Researcher: The target is an XRE-family helix-turn-helix domain from a Sediminibacillus DNA-binding transcriptional regulator: MITVAYQSRDVYFLKTFGSRLRQYRLHQRMTQEELAELAGFSRSYYTEIETGKRNISLLNIRRLAEALDIPVKDLFDFPFE

The starting antibody Fv is: VH: EVQLVESGGGLVQPGGSLRLSCAASEFNIDEYEMSWVRQAPGKGLEWVSVIYDNDSTNYADSVKGRFTISRDSSKNTLYLQMNSLRAEDTAVYYCARTDVKEQEEYWGQGTLVTVSS VL: DIQMTQPPSPLFASVGDRVTITCRASQSIRIRLAWYQQKPGKAPKLLIYKASTLASGVPSRFSGSGSETEFTLTISSLQPDDFATYYCQQYYSLSDTFGQGTKVEIK

Predicted complex (target, then binder):
């Protein structure tokens, strides 16, 4: 019996995205609670995104960019190959 | 109390190298955004570099490729490695910690770097 | 980089005056603006963040206003302790930038 959740490149991508999100949040002087509230998420759901433990929808990514008041593309300005 | 103490400044010739240190006390340097900000004599503030609690970094264009921010968790110390120094790098260098939860900042008292022939 | 412009220094004032310092951004930074106070030989001190929110321990005579590209720091009644240089700083981009500073001097 074999269980496969994510490949190593998928884990890397999710963690790198979470790291980029964390950079913007901290730089803009926001707590996880503040950004989660602005984006319409629970704090725990948000924390899982930042730590790379949750794959989120495209619309939720847009909500994050809107809450940070940045272009969506800036959340992906990192190498992911 | 939270304290940040910069050291390693001094006189250096153009093209030389210098490493600044910022010793932290009463908090774990790995848990906070840490920055270097400089101020040339008689001039204003200029942001230099930041390291985040996940080890990602960013640099001002004027120092990119020449300066490297890093930290040593075992010594609870932030570093700024400065290479290919130029006269315009002459400044007092401050390290700073941002506390987003309390909306507070802690700054050291600075260390002077003079780049001169 | 986003350029931050402050009016030329110095700005002369007397104790008790209402002092207004302006700061202009080269592009919209929304409300991602901080104000710092610095006295000679000392490190800068955070006064205001989010354009209008006072930092902990900052006297209520300080206030900030503005958004997008135009921002103002106001000292409602200048005190002797307030003679200093004031910097605005944008933190909208990951590459912070400061204004050149506005020095408030006596008289």
């Amino acid at each position: 019996m074999i269980t496969v959740a994510y490949q190593s490149r998928d884990v890397y991508f999710l963690k790198t995205f979470g790291s980029r999100l964390r950079q913007y949040r901290l730089h803009q002087r926001m707590t996880q609670e503040e950004l989660a509230e602005l984006a319409g998420f629970s704090r725990s759901y948000y924390t899982e995104i930042e730590t790379g433990k949750r794959n989120i929808s495209l619309l939720n990514i847009r909500r994050l960019a809107e809450a940070l008041d940045i272009p969506v593309k800036d959340l992906f300005d990192f190498p992911f190959e | 109390e939270v304290q940040l103490v910069e050291s390693g400044g001094g006189l250096v010739q153009p093209g030389g190298s210098l490493r600044l240190s910022c010793a932290a006390s009463e908090f774990n340097i790995d848990e906070y955004e840490m920055s270097w900000v400089r101020q040339a004599p008689g001039k204003g503030l200029e942001w230099v570099s930041v390291i985040y609690d996940n080890d990602s970094t960013n640099y001002a264009d004027s120092v990119k490729g020449r300066f490297t921010i890093s930290r040593d968790s075992s010594k609870n110390t932030l570093y700024l490695q400065m290479n290919s120094l130029r006269a315009e790098d002459t400044a007092v260098y401050y390290c700073a910690r941002t506390d987003v939860k309390e909306q507070e900042e802690y700054w050291g008292q600075g260390t002077l770097v003079t780049v001169s022939s | 980089d986003i350029q931050m412009t402050q009016p030329p220094s110095p700005l002369f004032a007397s104790v008790g005056d209402r002092v207004t310092i302006t700061c202009r951004a080269s592009q919209s930074i929304r409300i991602r603006l901080a104000w710092y106070q610095q006295k000679p030989g000392k490190a800068p001190k955070l006064l205001i963040y989010k354009a209008s929110t006072l930092a902990s321990g900052v006297p209520s005579r300080f206030s900030g206003s503005g958004s997008e590209t135009e921002f103002t720091l106001t000292i409602s009644s200048l005190q002797p302790d307030d003679f200093a240089t004031y910097y605005c700083q944008q933190y909208y981009s990951l590459s912070d930038t400061f204004g050149q500073g506005t020095k408030v001097e006596i008289k």

Where does it sit?

Modeller: On the target's helical stretch from S19 to Q28, the following loop from R29 to T31, and nearby E34 and D69. Each chain is numbered sequentially, and antibody residues are always marked heavy or light. All structures and binding effects here are computed, not measured. Each candidate is compared with the template, the best design so far.

Researcher: What about heavy E105G + light Y49W? Heavy E105, in CDR-H3, forms a salt bridge with R29, which framework residue light Y49 only grazes.

Modeller: Predicted binding is weaker. The tryptophan packs against R29, but the salt bridge goes, as do hydrogen bonds to R29 from heavy Q103 and light Y36. Packing probably cannot replace those polar partners.

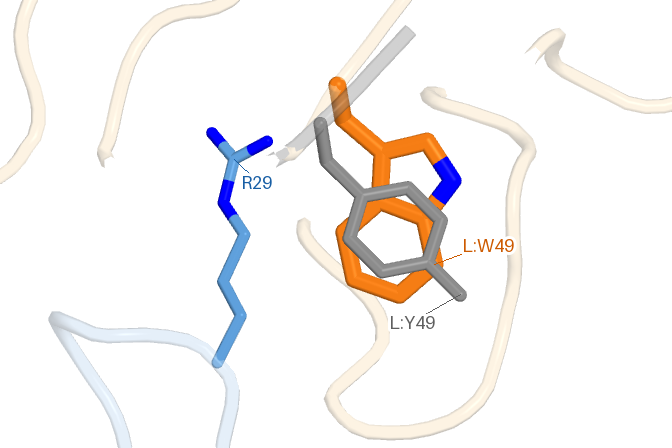
Light Y49W beside target R29, with the old side chain gray, the new one orange and target residues blue. Here and below, any dashes link polar atoms that lie close in one sampled model; the description keeps to bonds found in a majority of the models.

Researcher: And light Y49K, at that same marginal contact?

Modeller: A large predicted loss, with no reliable pose. A positive charge beside R29 may repel it.

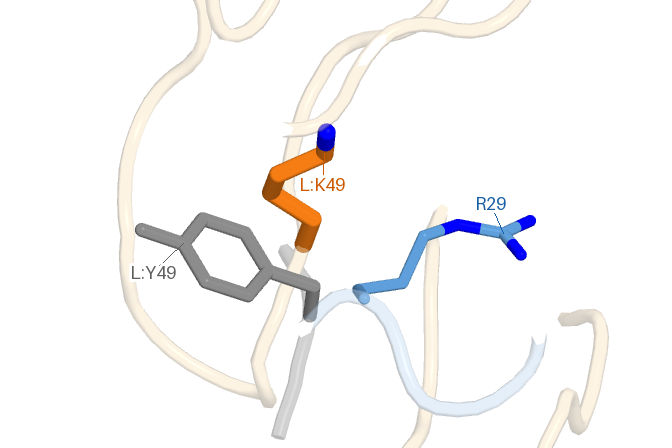
Light Y49K with target R29.

Researcher: Heavy T98P + light Y91W? Heavy T98 brushes R29, while light Y91, in CDR-L3, lies against H27, Q28 and R29.

Modeller: That is a predicted loss. The tryptophan keeps Q28 and adds a backbone hydrogen bond to H27, but leaves R29. Light L94 gains R20, while heavy N54, V100 and Q103 each lose a contact. Either change could be shifting the fit.

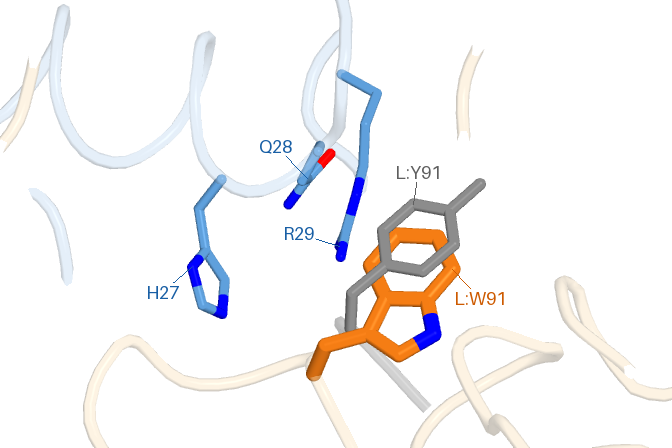
Light Y91W with target H27, Q28 and R29.

Researcher: Heavy E33, in CDR-H1, hardly reaches L26 and H27. What does heavy E33K do?

Modeller: Predicted binding is stronger, and this becomes the template. The lysine makes just as little contact, so the reason is unclear. An acid may be unwelcome beside hydrophobic L26.

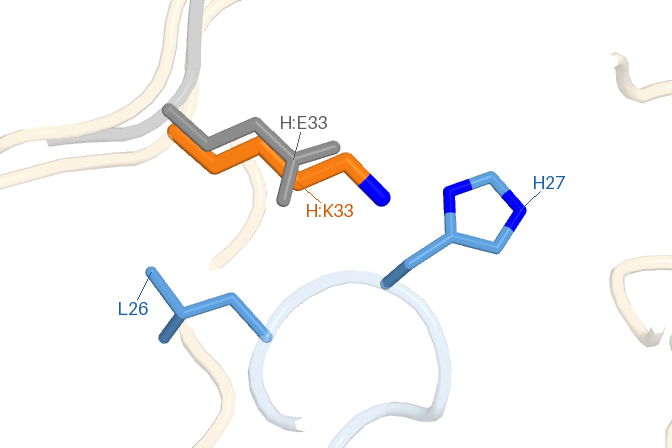
Heavy E33K with target L26 and H27.

Researcher: Heavy Y52W + D53I, in CDR-H2? The tyrosine packs against Q23, L26 and H27 and hydrogen-bonds to H27; the aspartate pairs with R22.

Modeller: Much weaker predicted binding, and the pose is uncertain. Losing the hydroxyl, adding bulk or removing the salt bridge could each contribute.

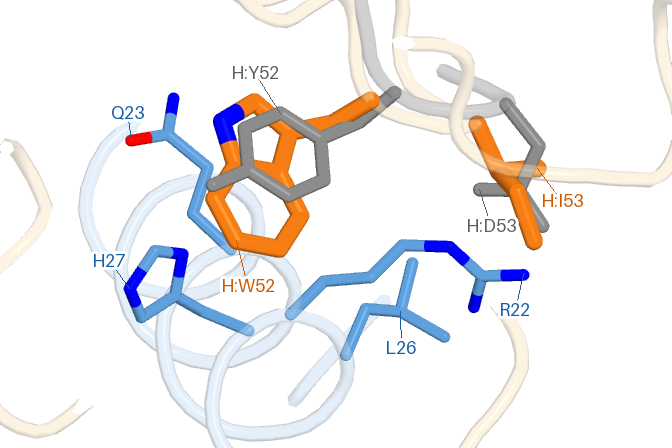
Heavy Y52W + D53I, overlaid on the template's pose, with target R22, Q23, L26 and H27.

Researcher: Take heavy Y52F + light Y91R. Both tyrosines touch H27, and the light one also meets Q28 and R29.

Modeller: The predicted loss is large, with no dependable placement. Phenylalanine cannot hydrogen-bond to H27 through its side chain, and arginine would bring like charge near R29. Their effects cannot be separated.

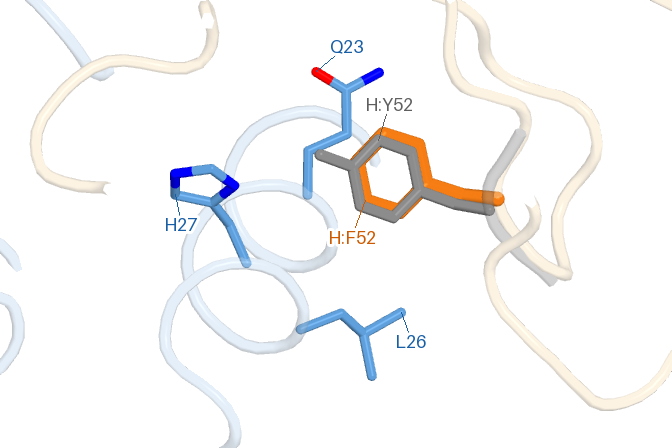
Heavy Y52F with target Q23, L26 and H27.

Researcher: Heavy K101, in CDR-H3, just skims T31. How about heavy K101L?

Modeller: Predicted binding is far weaker, and no clear pose emerges. So faint a contact does not explain that.

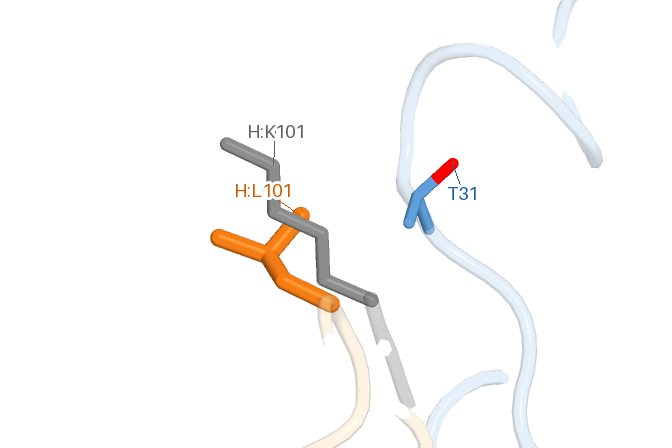
Heavy K101L with target T31.

Researcher: And heavy V100M? That valine nestles against L26, R29, M30 and T31.

Modeller: It brings a large predicted loss and an unresolved pose. The space may suit a compact side chain better than a long, flexible one.

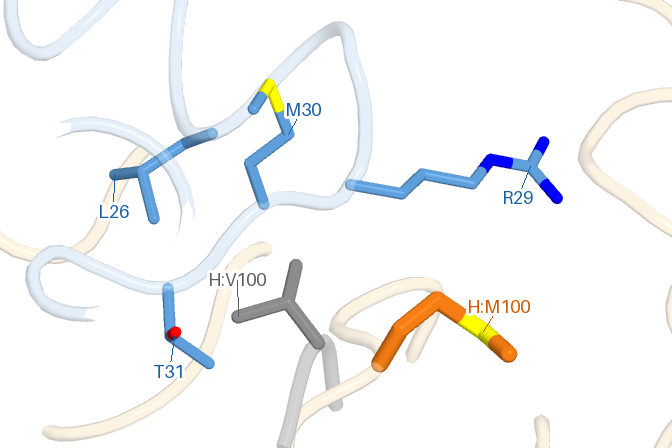
Heavy V100M with target L26, R29, M30 and T31.

Researcher: What if heavy E105F replaces the acid paired with R29?

Modeller: Predicted binding becomes much weaker, without a trustworthy pose. Phenylalanine offers neither charge nor a hydrogen-bond acceptor, which R29 probably needs here.

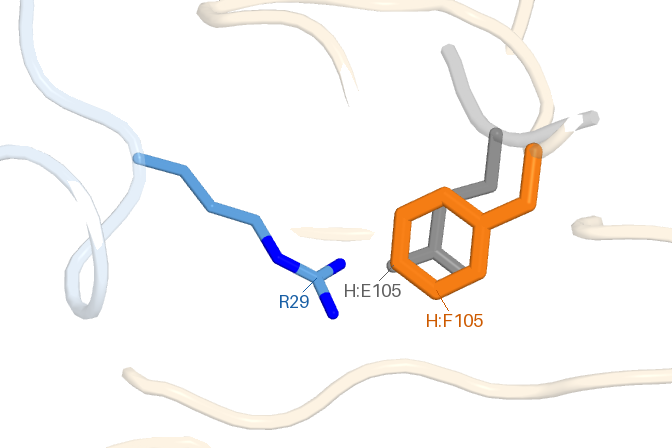
Heavy E105F with target R29.

Researcher: Heavy V100I + light D96E? The valine spans L26 and R29 to T31; the aspartate, in CDR-L3, hydrogen-bonds to H27.

Modeller: A predicted loss. Isoleucine lets go of L26. Glutamate keeps the H27 bond and adds packing, and the backbone of light Y91 bonds to H27, but heavy Y52 loses its own bond there. Each residue grows by one carbon, perhaps crowding a snug site.

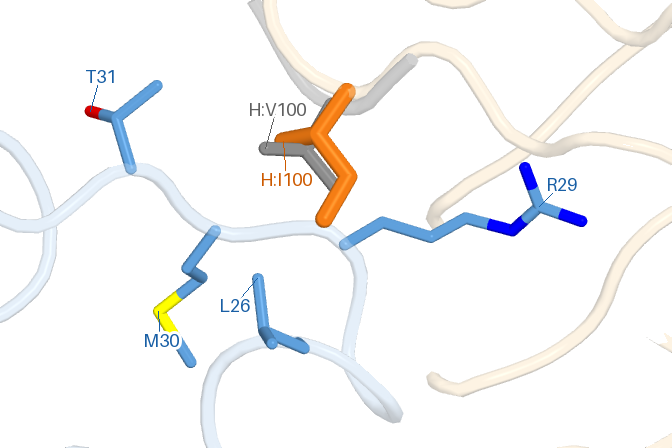
Heavy V100I with target L26, R29, M30 and T31.

Researcher: Heavy S56, in CDR-H2, touches and hydrogen-bonds to Q23. What happens with heavy S56L?

Modeller: A predicted gain, so the template takes it on. Leucine gives up the hydrogen bond but packs against Q23, and heavy N54 switches its bond from the S19 side chain to its backbone. Covering the nonpolar part of Q23 may be worth more than the serine's bond.

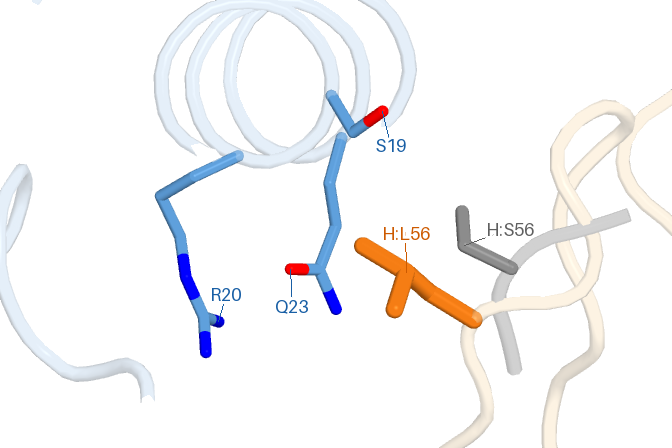
Heavy S56L with target S19, R20 and Q23.

Researcher: Heavy N28S + K33V, in CDR-H1? The asparagine has no consistent contact, and the lysine grazes L26 and H27.

Modeller: Predicted binding is stronger, and both changes join the template. Valine now packs against L26, while serine still makes no lasting contact. That hydrophobic pairing is a plausible cause, though it is not isolated.

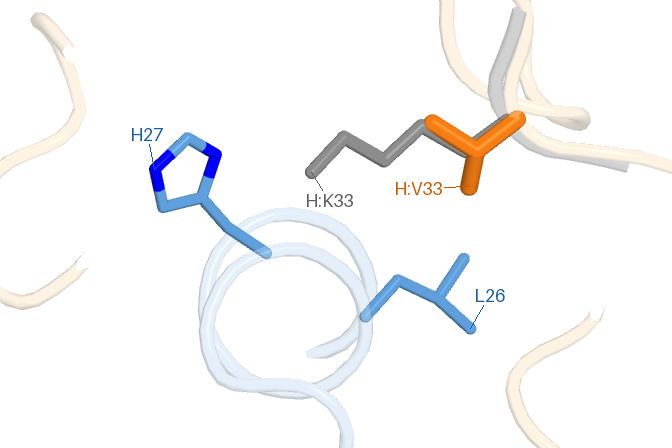
Heavy K33V with target L26 and H27.

Researcher: How does heavy E105Y fare in place of the R29 salt bridge?

Modeller: It gives weaker predicted binding. Tyrosine hydrogen-bonds to R29 and packs against it. Heavy T98 and light Q89 also engage R29, and light L94 reaches Q23. Even so, these contacts apparently fall short of the charge pair.

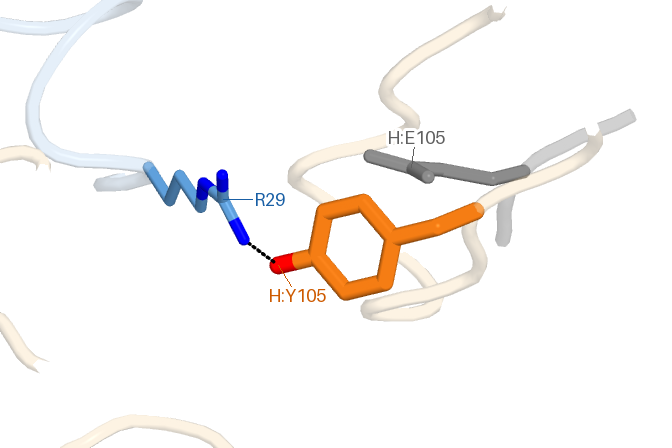
Heavy E105Y with target R29.

Researcher: Heavy K101S + light Y91I? The lysine brushes T31; the tyrosine covers H27, Q28 and R29.

Modeller: The result is a predicted loss. Serine has no stable contact, and isoleucine retains only R29. Heavy T98 gains R29 and light L94 gains Q23, but heavy Q103 loses its bond to the R29 backbone. Reduced coverage may matter, as may the missing lysine.

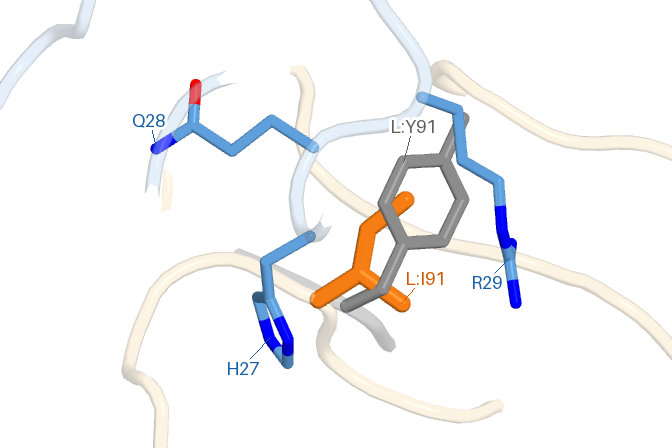
Light Y91I with target H27, Q28 and R29.

Researcher: Light S93, in CDR-L3, hydrogen-bonds to H27 through its backbone. What of light S93V?

Modeller: Predicted binding is essentially unchanged, so the template keeps serine. Valine makes the same bond, presumably because the side chain takes no part in it.

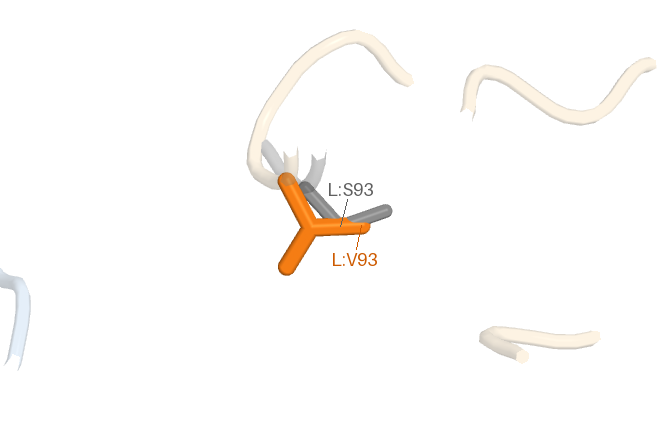
Light S93V, with no target residue near enough to draw.

Researcher: Light R30P + Y92H? Both pack against D69. The arginine, in CDR-L1, forms a salt bridge with it, and the tyrosine, in CDR-L3, hydrogen-bonds to its side chain and backbone.

Modeller: Stronger predicted binding, and the pair enters the template. Both still pack against D69. Histidine keeps the bond to the D69 backbone and adds one from its own backbone to Q28. Light R32 takes over the salt bridge, packs against D69 and bonds to the A67 backbone. The smaller residues may make room for it, though neither can be credited alone.

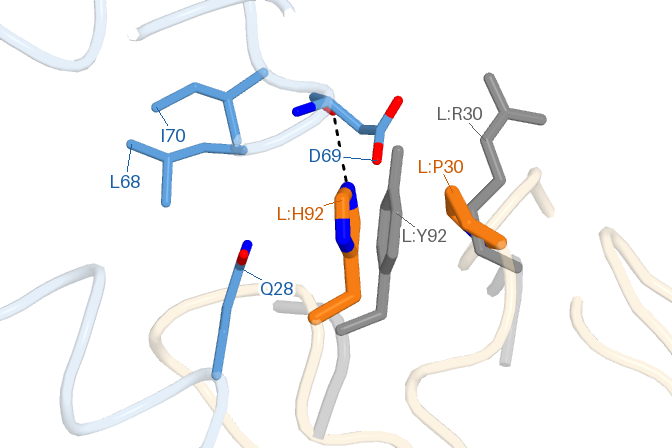
Light R30P + Y92H with target Q28, L68, D69 and I70.

Researcher: Which design is best overall?

Modeller: This template, carrying heavy N28S + E33V + S56L and light R30P + Y92H. Its predicted binding is far stronger than the start's, and its modelled interface is confident.

Its sequence is: VH: EVQLVESGGGLVQPGGSLRLSCAASEFSIDEYVMSWVRQAPGKGLEWVSVIYDNDLTNYADSVKGRFTISRDSSKNTLYLQMNSLRAEDTAVYYCARTDVKEQEEYWGQGTLVTVSS VL: DIQMTQPPSPLFASVGDRVTITCRASQSIPIRLAWYQQKPGKAPKLLIYKASTLASGVPSRFSGSGSETEFTLTISSLQPDDFATYYCQQYHSLSDTFGQGTKVEIK

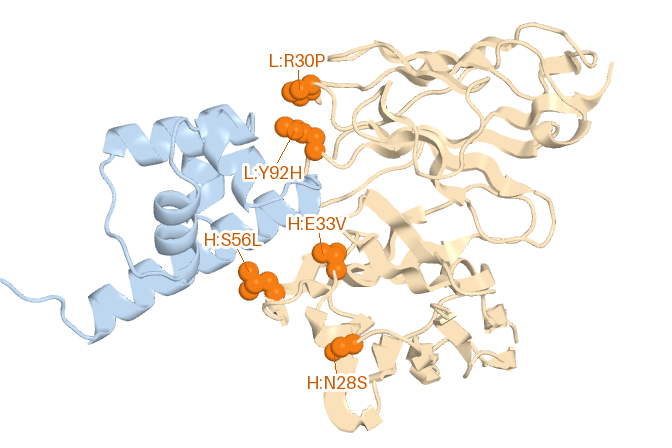
The whole final complex, with the target pale blue, the antibody pale orange and side chains that differ from the start as orange spheres.

Researcher: So what does this target want from a binder?

Modeller: The predictions favor an acid at heavy 105 for R29, supported by hydrogen bonds from heavy Q103, light Y36 and light Q89. Around H27 and Q28, they favor keeping heavy Y52, light Y91 and light D96, although those are only changed in pairs. Aliphatic side chains suit the neighboring surface: valines at heavy 33 and 100 against L26, and leucine at heavy 56 over Q23. Salt bridges line the edges, joining heavy D53 to R22, light K50 to E34 and light R32 to D69, the last alongside light P30 and H92. Light 93 accepts serine or valine.

The predictions argue against removing the charge at heavy 105, placing positive charge near R29, enlarging heavy 100 or returning an acid to heavy 33. They also favor leaving light Y49 and heavy K101 in place, however little those touch the target.